Client: Which surface of the target does this antibody Fv cover?

Consultant: It spans strands and neighbouring helices of a putative plasmid stabilisation system protein from Acetobacteraceae. All structures and binding changes here are computed predictions, with no measurement to confirm them.

Client: The target sequence is: MELIYEPAALRDLKGLPKADAKRIMEALRLVVDRYPQRQSFVTEMQGAPGYWRLRKGDWRAIYRQTGTTIEVIRIGKRGEIYE

The starting design is: VH: EVQLVESGGGLVQPGGSLRLSCAASGFTFSQSLMNWVRQAPGKGLEWVGEIDSKPNSYTTHYAESVKGRFTISRDDSKNSLYLQMNSLKTEDTAVYYCARIVLYYSIKKNEYYTEMPWGQGTTVTVSS VL: DIVMTQTPLSLSVTPGQPASISCKSSQSLVLFGWITILNWVLQKPGQSPQRLIYEANKRFSGVPDRFSGSGSGTDFTLKISRVEAEDVGVYYCMQIYGLLTFGQGTKLEIK

In silico complex, binder last:
């Protein structure tokens, strides 16, 4: 299982409080490290096969899973990150 | 294996137009932010611009030197990236590369590195 | 945009001697205080750029250990402990912390 950050997600991370950014990145590492175990803080997005939402506090990460690869697309606040 | 193949370069007069293409394979093109980078003869590497994926609304950014003259587009159904160059100047003479540049996390090493697959480039010459 | 400034722009080095290249960024490349997003690449004559160093100081697989990177924040250095003929080319620092930018390049030649 591989973890890739798209540039938009990296730029999003810069806008987060440092502690929250670390929590999001750590949570993404757990998804990869513990694969195929599904973590309680992720949900597959309705109407978007292969897209997942990771939740930590008020923060969300949108990623796509393709085979053994996880690609992080965007990171933002609950209610501000579109689907 | 990631492959990026540029094409469409050639000789063009100042003020002319040219469209470059980049054929991509070996990764999920439709989810990837893509870049154009150029290198003028005897000069360094210069970022030209980027286009993001559909989930990020195909947002584009351009270097100031090309803004308003160049347009980046993509066709995800063909795994293809395009650079439309208008109002060409002699200083646009360069080898043009397409590139995918991402931050990769290595679980094994617990390290982050930039993954930088590049094409071989296509040459654009702007002269009278 | 993040401006990357390299010095010197050209080096002529006797084989077996060390070389040192400086790169300065217009803002810190440290993400969250612990990830430095600074790369070094080498473009050999007639070739596309190839990767050398990531996270400012870590070598990519297959890169000889005579190459080392150092630095923090905005000031970075690439060193070659003993220059060899195959090291000829142009060295660039680059970053993806913001929009992709490169240093001007440092041309390394053997004298």
């Amino acid at each position: 299982m591989e973890l890739i950050y798209e540039p938009a997600a990296l730029r999003d991370l810069k806008g987060l409080p440092k502690a929250d950014a670390k929590r999001i990145m750590e949570a993404l590492r757990l998804v990869v490290d513990r694969y195929p175990q599904r973590q309680s803080f992720v949900t597959e997005m309705q109407g978007a096969p292969g897209y997942w939402r990771l939740r930590k506090g008020d923060w969300r990460a949108i990623y796509r899973q393709t085979g053994t690869t996880i690609e992080v697309i965007r990171i933002g606040k609950r209610g501000e990150i579109y689907e | 294996e990631v492959q990026l193949v540029e094409s469409g370069g050639g000789l063009v007069q100042p003020g002319g137009s040219l469209r470059l293409s980049c054929a991509a394979s070996g990764f999920t093109f439709s989810q990837s932010l893509m870049n154009w980078v150029r290198q003028a003869p005897g000069k360094g590497l210069e970022w030209v611009g980027e286009i993001d994926s559909k989930p990020n609304s195909y947002t584009t950014h351009y270097a100031e030197s090309v803004k308003g003259r160049f347009t980046i587009s993509r066709d995800d159904s063909k795994n293809s990236l395009y650079l439309q160059m208008n109002s060409l100047k002699t200083e646009d003479t360069a080898v043009y590369y397409c590139a995918r540049i991402v931050l990769y996390y290595s679980i094994k090493k617990n390290e982050y590195y930039t993954e930088m697959p590049w094409g071989q480039g296509t040459t654009v010459t702007v002269s009278s | 945009d993040i401006v990357m400034t390299q010095t010197p722009l050209s080096l002529s080095v006797t084989p077996g001697q060390p070389a040192s290249i400086s790169c300065k960024s217009s803002q810190s490349l440290v993400l969250f205080g612990w990830i430095t997003i600074l790369n070094w690449v080498l473009q050999k004559p007639g070739q596309s750029p190839q990767r050398l160093i990531y996270e400012a100081n870590k070598r990519f697989s297959g890169v000889p250990d005579r190459f080392s990177g150092s630095g923090s924040g905005t000031d970075f250095t690439l060193k070659i402990s003993r220059v060899e003929a195959e090291d000829v080319g142009v060295y660039y620092c680059m970053q993806i912390y913001g929009l992709l930018t490169f240093g001007q390049g440092t041309k390394l030649e053997i004298k």

How are residues identified?

Consultant: Numbering is sequential along each chain. Binder residues carry VH or VL, and the rest are the target's. Each variant is compared with the baseline, the best design so far, and its mutations carry forward only if it ranks better.

Client: What happens with VH E50R in CDR-H2 plus VL I96V in CDR-L3?

Consultant: That variant ranks far worse, with no reliable bound arrangement. VH Glu50 forms a salt bridge with Arg11, whereas VL Ile96 only grazes Leu10. Charge repulsion is a plausible cause, but neither mutation is isolated.

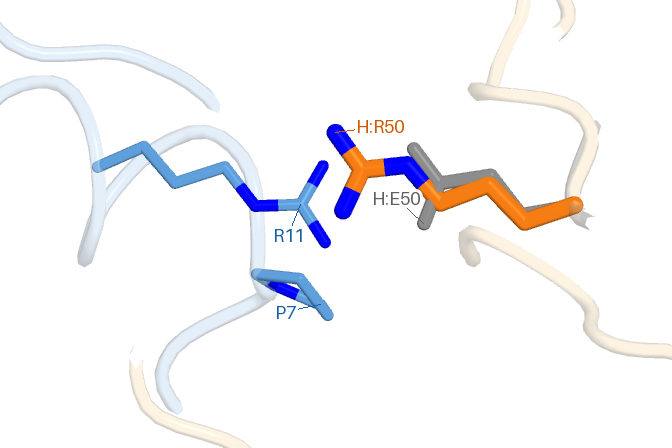
VH E50R overlaid on the baseline pose, with the old side chain gray, the new one orange, and target Pro7 and Arg11 blue. Throughout, dashed lines are the polar contacts of just the one model drawn; the text follows the consensus of the predictions, so the two can differ.

Client: And VH N56V, in CDR-H2?

Consultant: It ranks worse. Both side chains lie against Arg74, so the contacts leave this unexplained. A polar amide may suit that charged neighbour better.

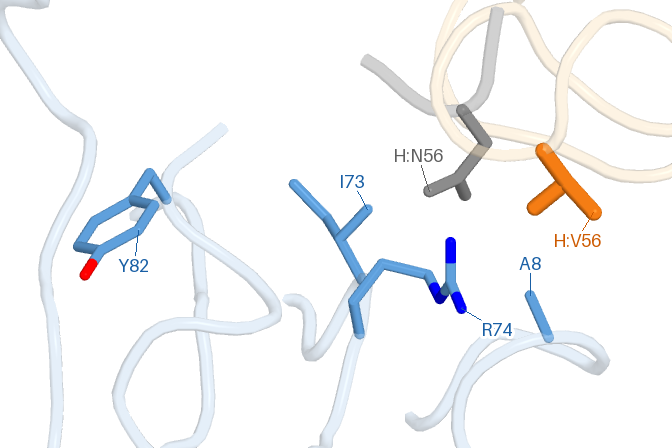
VH N56V with target Ala8, Ile73, Arg74 and Tyr82.

Client: What about VH R100N in CDR-H3?

Consultant: It is predicted to impair binding. The arginine forms salt bridges with Glu6 and Glu71, while the shorter, neutral asparagine makes no lasting contact. This acidic pair appears to need a long, positive partner.

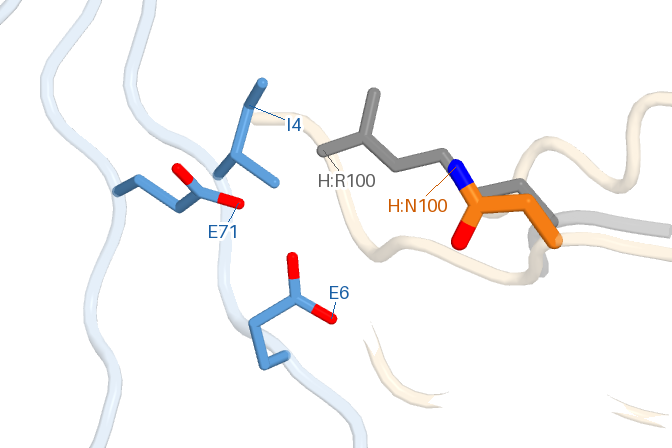
VH R100N with target Ile4, Glu6 and Glu71.

Client: How does VL G33I in CDR-L1 fare?

Consultant: It ranks about the same. Glycine brushes Lys18, and isoleucine finds no steady partner. Nearby packing shifts without evident benefit.

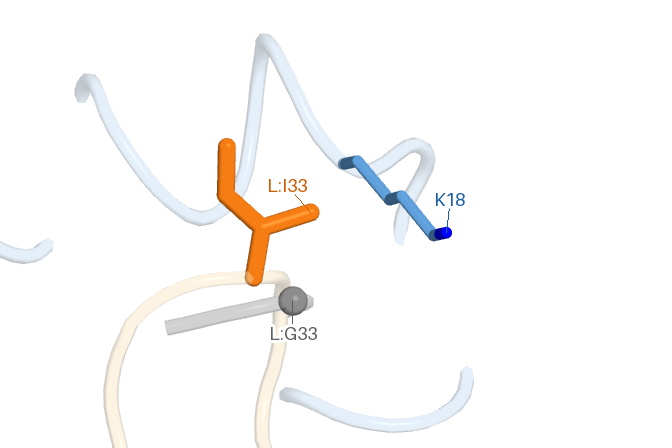
VL G33I with target Lys18.

Client: And VH L33R in CDR-H1?

Consultant: This is a far poorer predicted binder. Leucine rests on Pro7, and its backbone hydrogen-bonds to Glu6. With arginine the complex cannot be placed confidently, so crowding or repulsion from nearby Arg11 is only a guess.

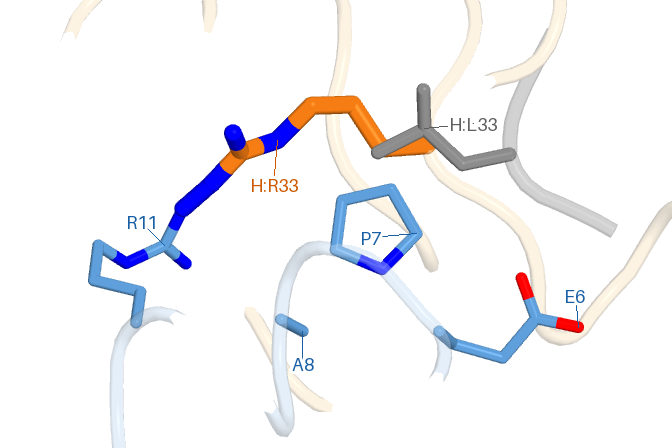
VH L33R with target Glu6, Pro7, Ala8 and Arg11.

Client: What does VH N110Q do in CDR-H3?

Consultant: Predicted binding is essentially unchanged. The longer glutamine loses asparagine's hydrogen bond to Arg29, which suggests that bond contributes little.

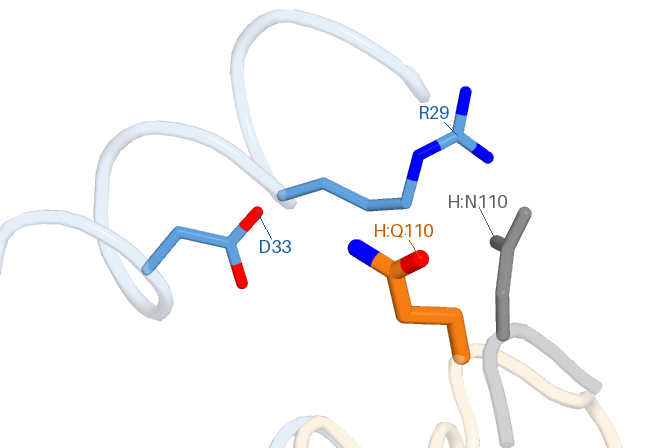
VH N110Q with target Arg29 and Asp33.

Client: And VL Y97L in CDR-L3?

Consultant: It ranks better and becomes the baseline. Tyrosine lies against Lys14 and makes a backbone hydrogen bond to it, while leucine only skims Arg11 and Lys14. However, VL Gly98 gains a backbone hydrogen bond to Arg11, VL Ile96 packs against Leu10, and VL Leu31 reaches Met25. Removing the ring may let these neighbours settle onto the helices.

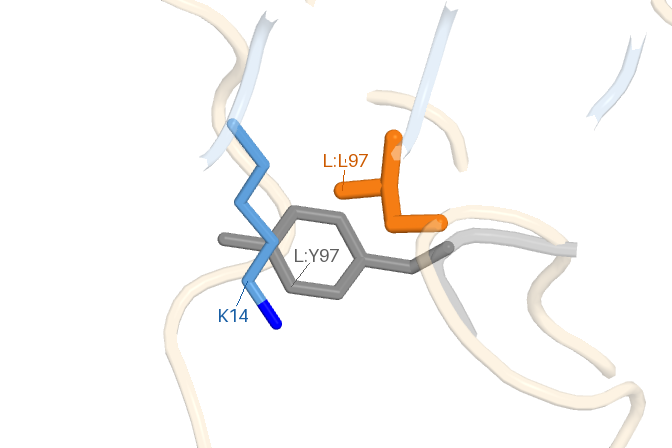
VL Y97L with target Lys14.

Client: How about VH S32Y in CDR-H1?

Consultant: It is predicted to impair binding greatly. Serine scarcely meets Glu6, whereas tyrosine presses against Glu6 and Glu71 and hydrogen-bonds to the latter. Both salt bridges from VH Arg100 disappear, so the ring seems to displace more valuable interactions than it adds.

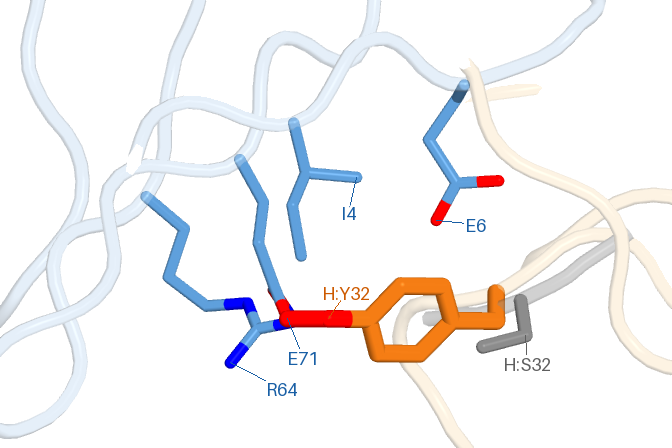
VH S32Y with target Ile4, Glu6, Arg64 and Glu71.

Client: And next door, VH Q31S?

Consultant: This is a better predicted binder, and the mutation stays. Glutamine's packing against Arg64 gives way to a serine hydrogen bond with Glu71. VH Ser30 now hydrogen-bonds to Arg64, and VH Thr28 contacts Arg64 and Thr66. A small polar side chain probably lets more of the loop engage.

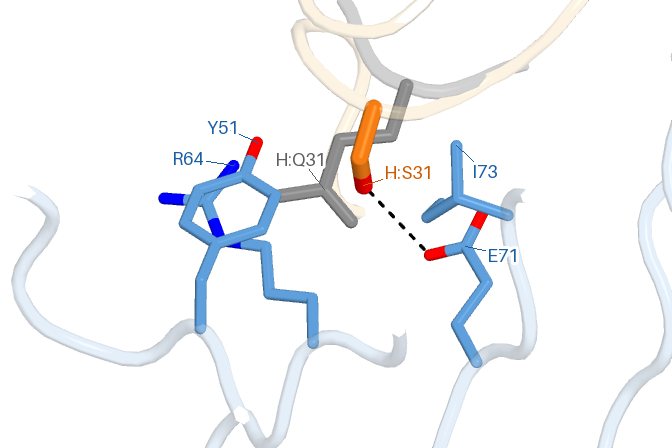
VH Q31S with target Tyr51, Arg64, Glu71 and Ile73.

Client: What does VH N56Y do in CDR-H2?

Consultant: The variant ranks worse. In this baseline, asparagine hydrogen-bonds to Arg74 and the Ile73 backbone. Tyrosine keeps the backbone bond and adds packing and a bond to Asp12, but lacks the bond to Arg74. CDR-H1 also loses hydrogen bonds to Thr66 and Glu71. Together with valine's result, this suggests a compact polar residue fits best.

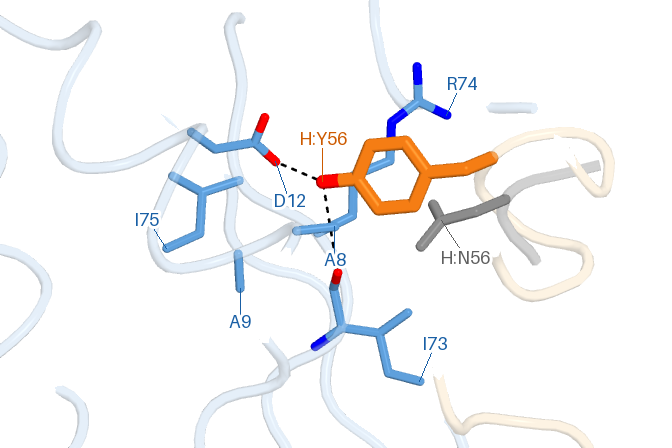
VH N56Y with target Ala8, Asp12, Ile73 and Arg74.

Client: And VL F32A in CDR-L1?

Consultant: It is predicted to improve binding and joins the baseline. Phenylalanine covers Leu13, Ala21 and Met25, whereas alanine sits against Ala21 and Lys22. VL Leu31 takes up Leu13 and Met25, and VL Ile35 also meets Met25. The hydrophobic patch thus stays covered, perhaps with an easier fit.

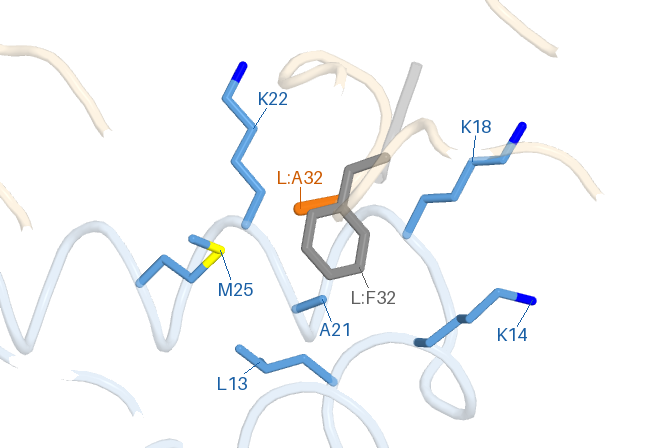
VL F32A with target Leu13, Ala21, Lys22 and Met25.

Client: What about VH I101L with VH Y112I, both in CDR-H3?

Consultant: Together they rank far worse. Either residue at VH 101 merely brushes Pro7. VH Tyr112 packs against Met25 and hydrogen-bonds to Arg29, while isoleucine has no hydroxyl and hardly reaches Met25. That loss could matter, but the two effects cannot be separated.

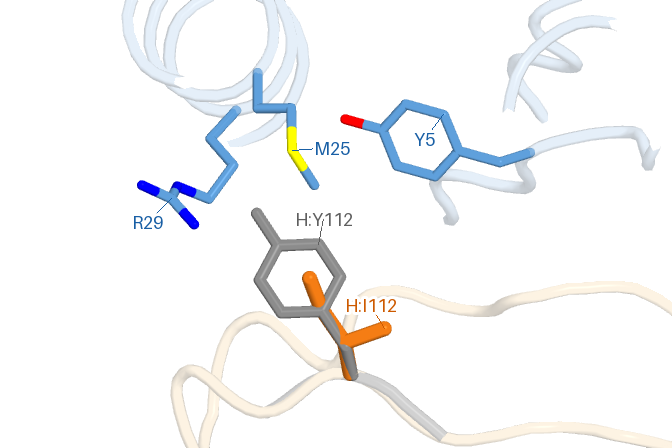
VH Y112I with target Tyr5, Met25 and Arg29.

Client: And VL N57S in CDR-L2?

Consultant: The ranking holds about level, consistent with neither residue making sustained contact with the target.

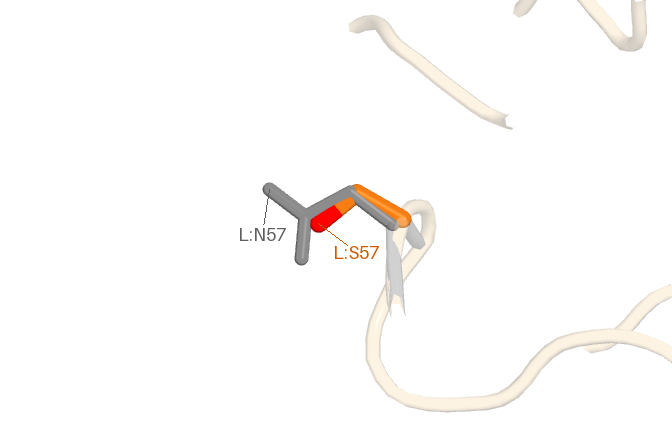
VL N57S, with no target residue close enough to draw.

Client: How do VH Y104V in CDR-H3 and VL I35L in CDR-L1 fare together?

Consultant: The pair ranks better, and both are kept. Tyrosine touches Glu2 and Ile4, valine only Glu2, and leucine has less contact with Met25 than isoleucine does. Meanwhile VH Tyr105 gains a hydrogen bond to Asp33. Valine favors extended backbones, which might help where CDR-H3 pairs with the target's strand, but neither mutation can take the credit alone.

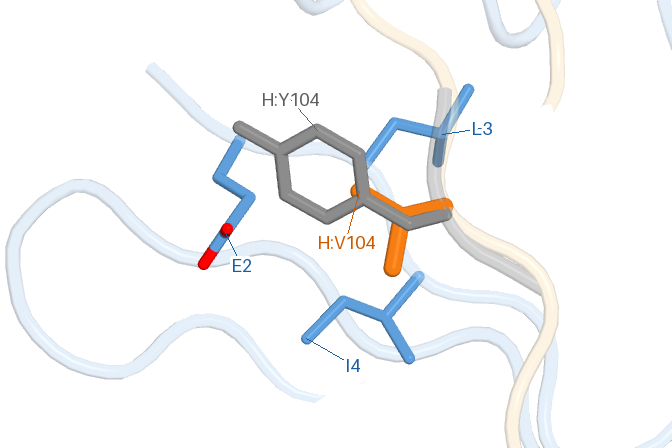
VH Y104V with target Glu2, Leu3 and Ile4.

Client: What about VL L97N in CDR-L3?

Consultant: It is a comparable predicted binder. Leucine by now rests against Lys14, while asparagine only grazes Arg11 and Lys14. The earlier gain here therefore probably owes more to losing tyrosine's bulk than to leucine's hydrophobicity.

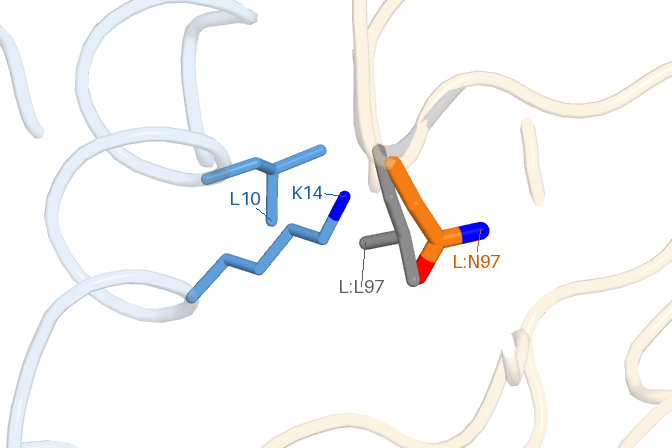
VL L97N with target Leu10 and Lys14.

Client: And VH D52R in CDR-H2?

Consultant: It makes little difference to the ranking. Aspartate lightly touches Ala8. Arginine packs against it but brings positive charge near Arg11, and those effects may cancel.

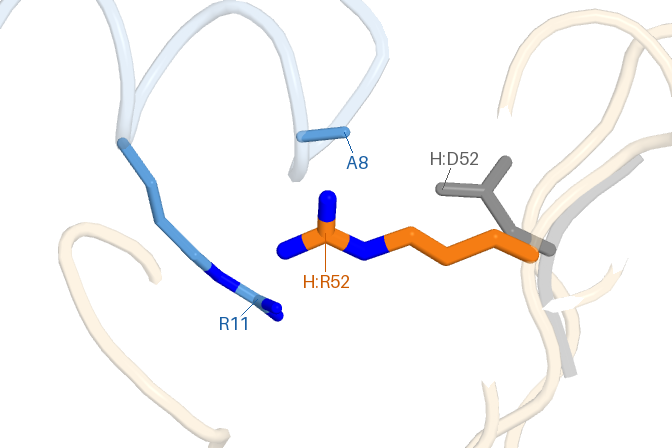
VH D52R with target Ala8 and Arg11.

Client: What does VH T28H do in CDR-H1?

Consultant: Predicted binding stays about the same. Threonine skims Arg64, Thr66 and Glu71, while histidine leans on Thr66. Losses elsewhere, including hydrogen bonds to Arg64 and Asp33, may offset that packing.

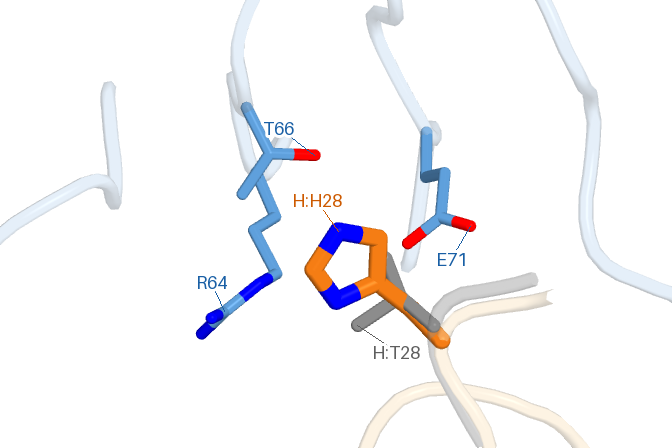
VH T28H with target Arg64, Thr66 and Glu71.

Client: Which design ranks best overall?

Consultant: The one carrying VH Q31S and Y104V with VL F32A, I35L and Y97L. It ranks far better than the start, and its interface is confidently predicted.

Its sequence is: VH: EVQLVESGGGLVQPGGSLRLSCAASGFTFSSSLMNWVRQAPGKGLEWVGEIDSKPNSYTTHYAESVKGRFTISRDDSKNSLYLQMNSLKTEDTAVYYCARIVLVYSIKKNEYYTEMPWGQGTTVTVSS VL: DIVMTQTPLSLSVTPGQPASISCKSSQSLVLAGWLTILNWVLQKPGQSPQRLIYEANKRFSGVPDRFSGSGSGTDFTLKISRVEAEDVGVYYCMQILGLLTFGQGTKLEIK

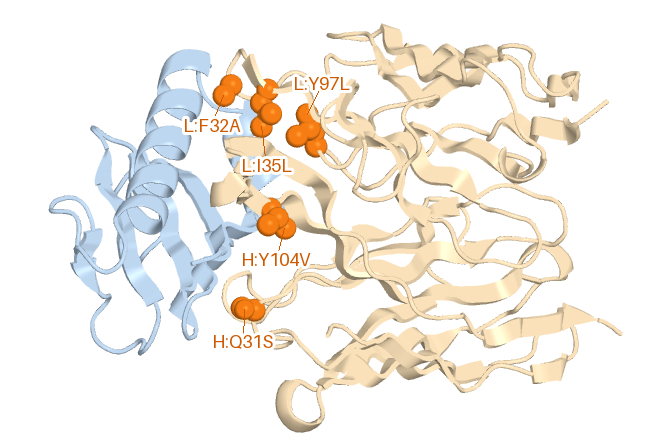
The whole final complex, with the target pale blue, the binder pale orange and side chains that differ from the start as orange spheres.

Client: So what does this target want from a binder?

Consultant: The predictions favor matched charges, with VH Arg100 facing Glu6 and Glu71, and VH Glu50 facing Arg11. The best model pairs the backbones of VH Leu103 and VH Tyr105 with Tyr5 and Leu3. It also keeps hydrophobic VH Leu33 on Pro7, and aromatic VH Tyr112 against Met25 and Arg29.

Around those contacts, modest size is favored: serine at VH 31 and VH 32, asparagine at VH 56, alanine at VL 32, and leucine or asparagine at VL 97. Aliphatic VL Leu31 then covers Leu13 and Met25. The predictions argue against aromatic rings at VH 32, VH 56, VL 32 and VL 97, against arginine at VH 33, and against adding contacts at the expense of the salt bridges.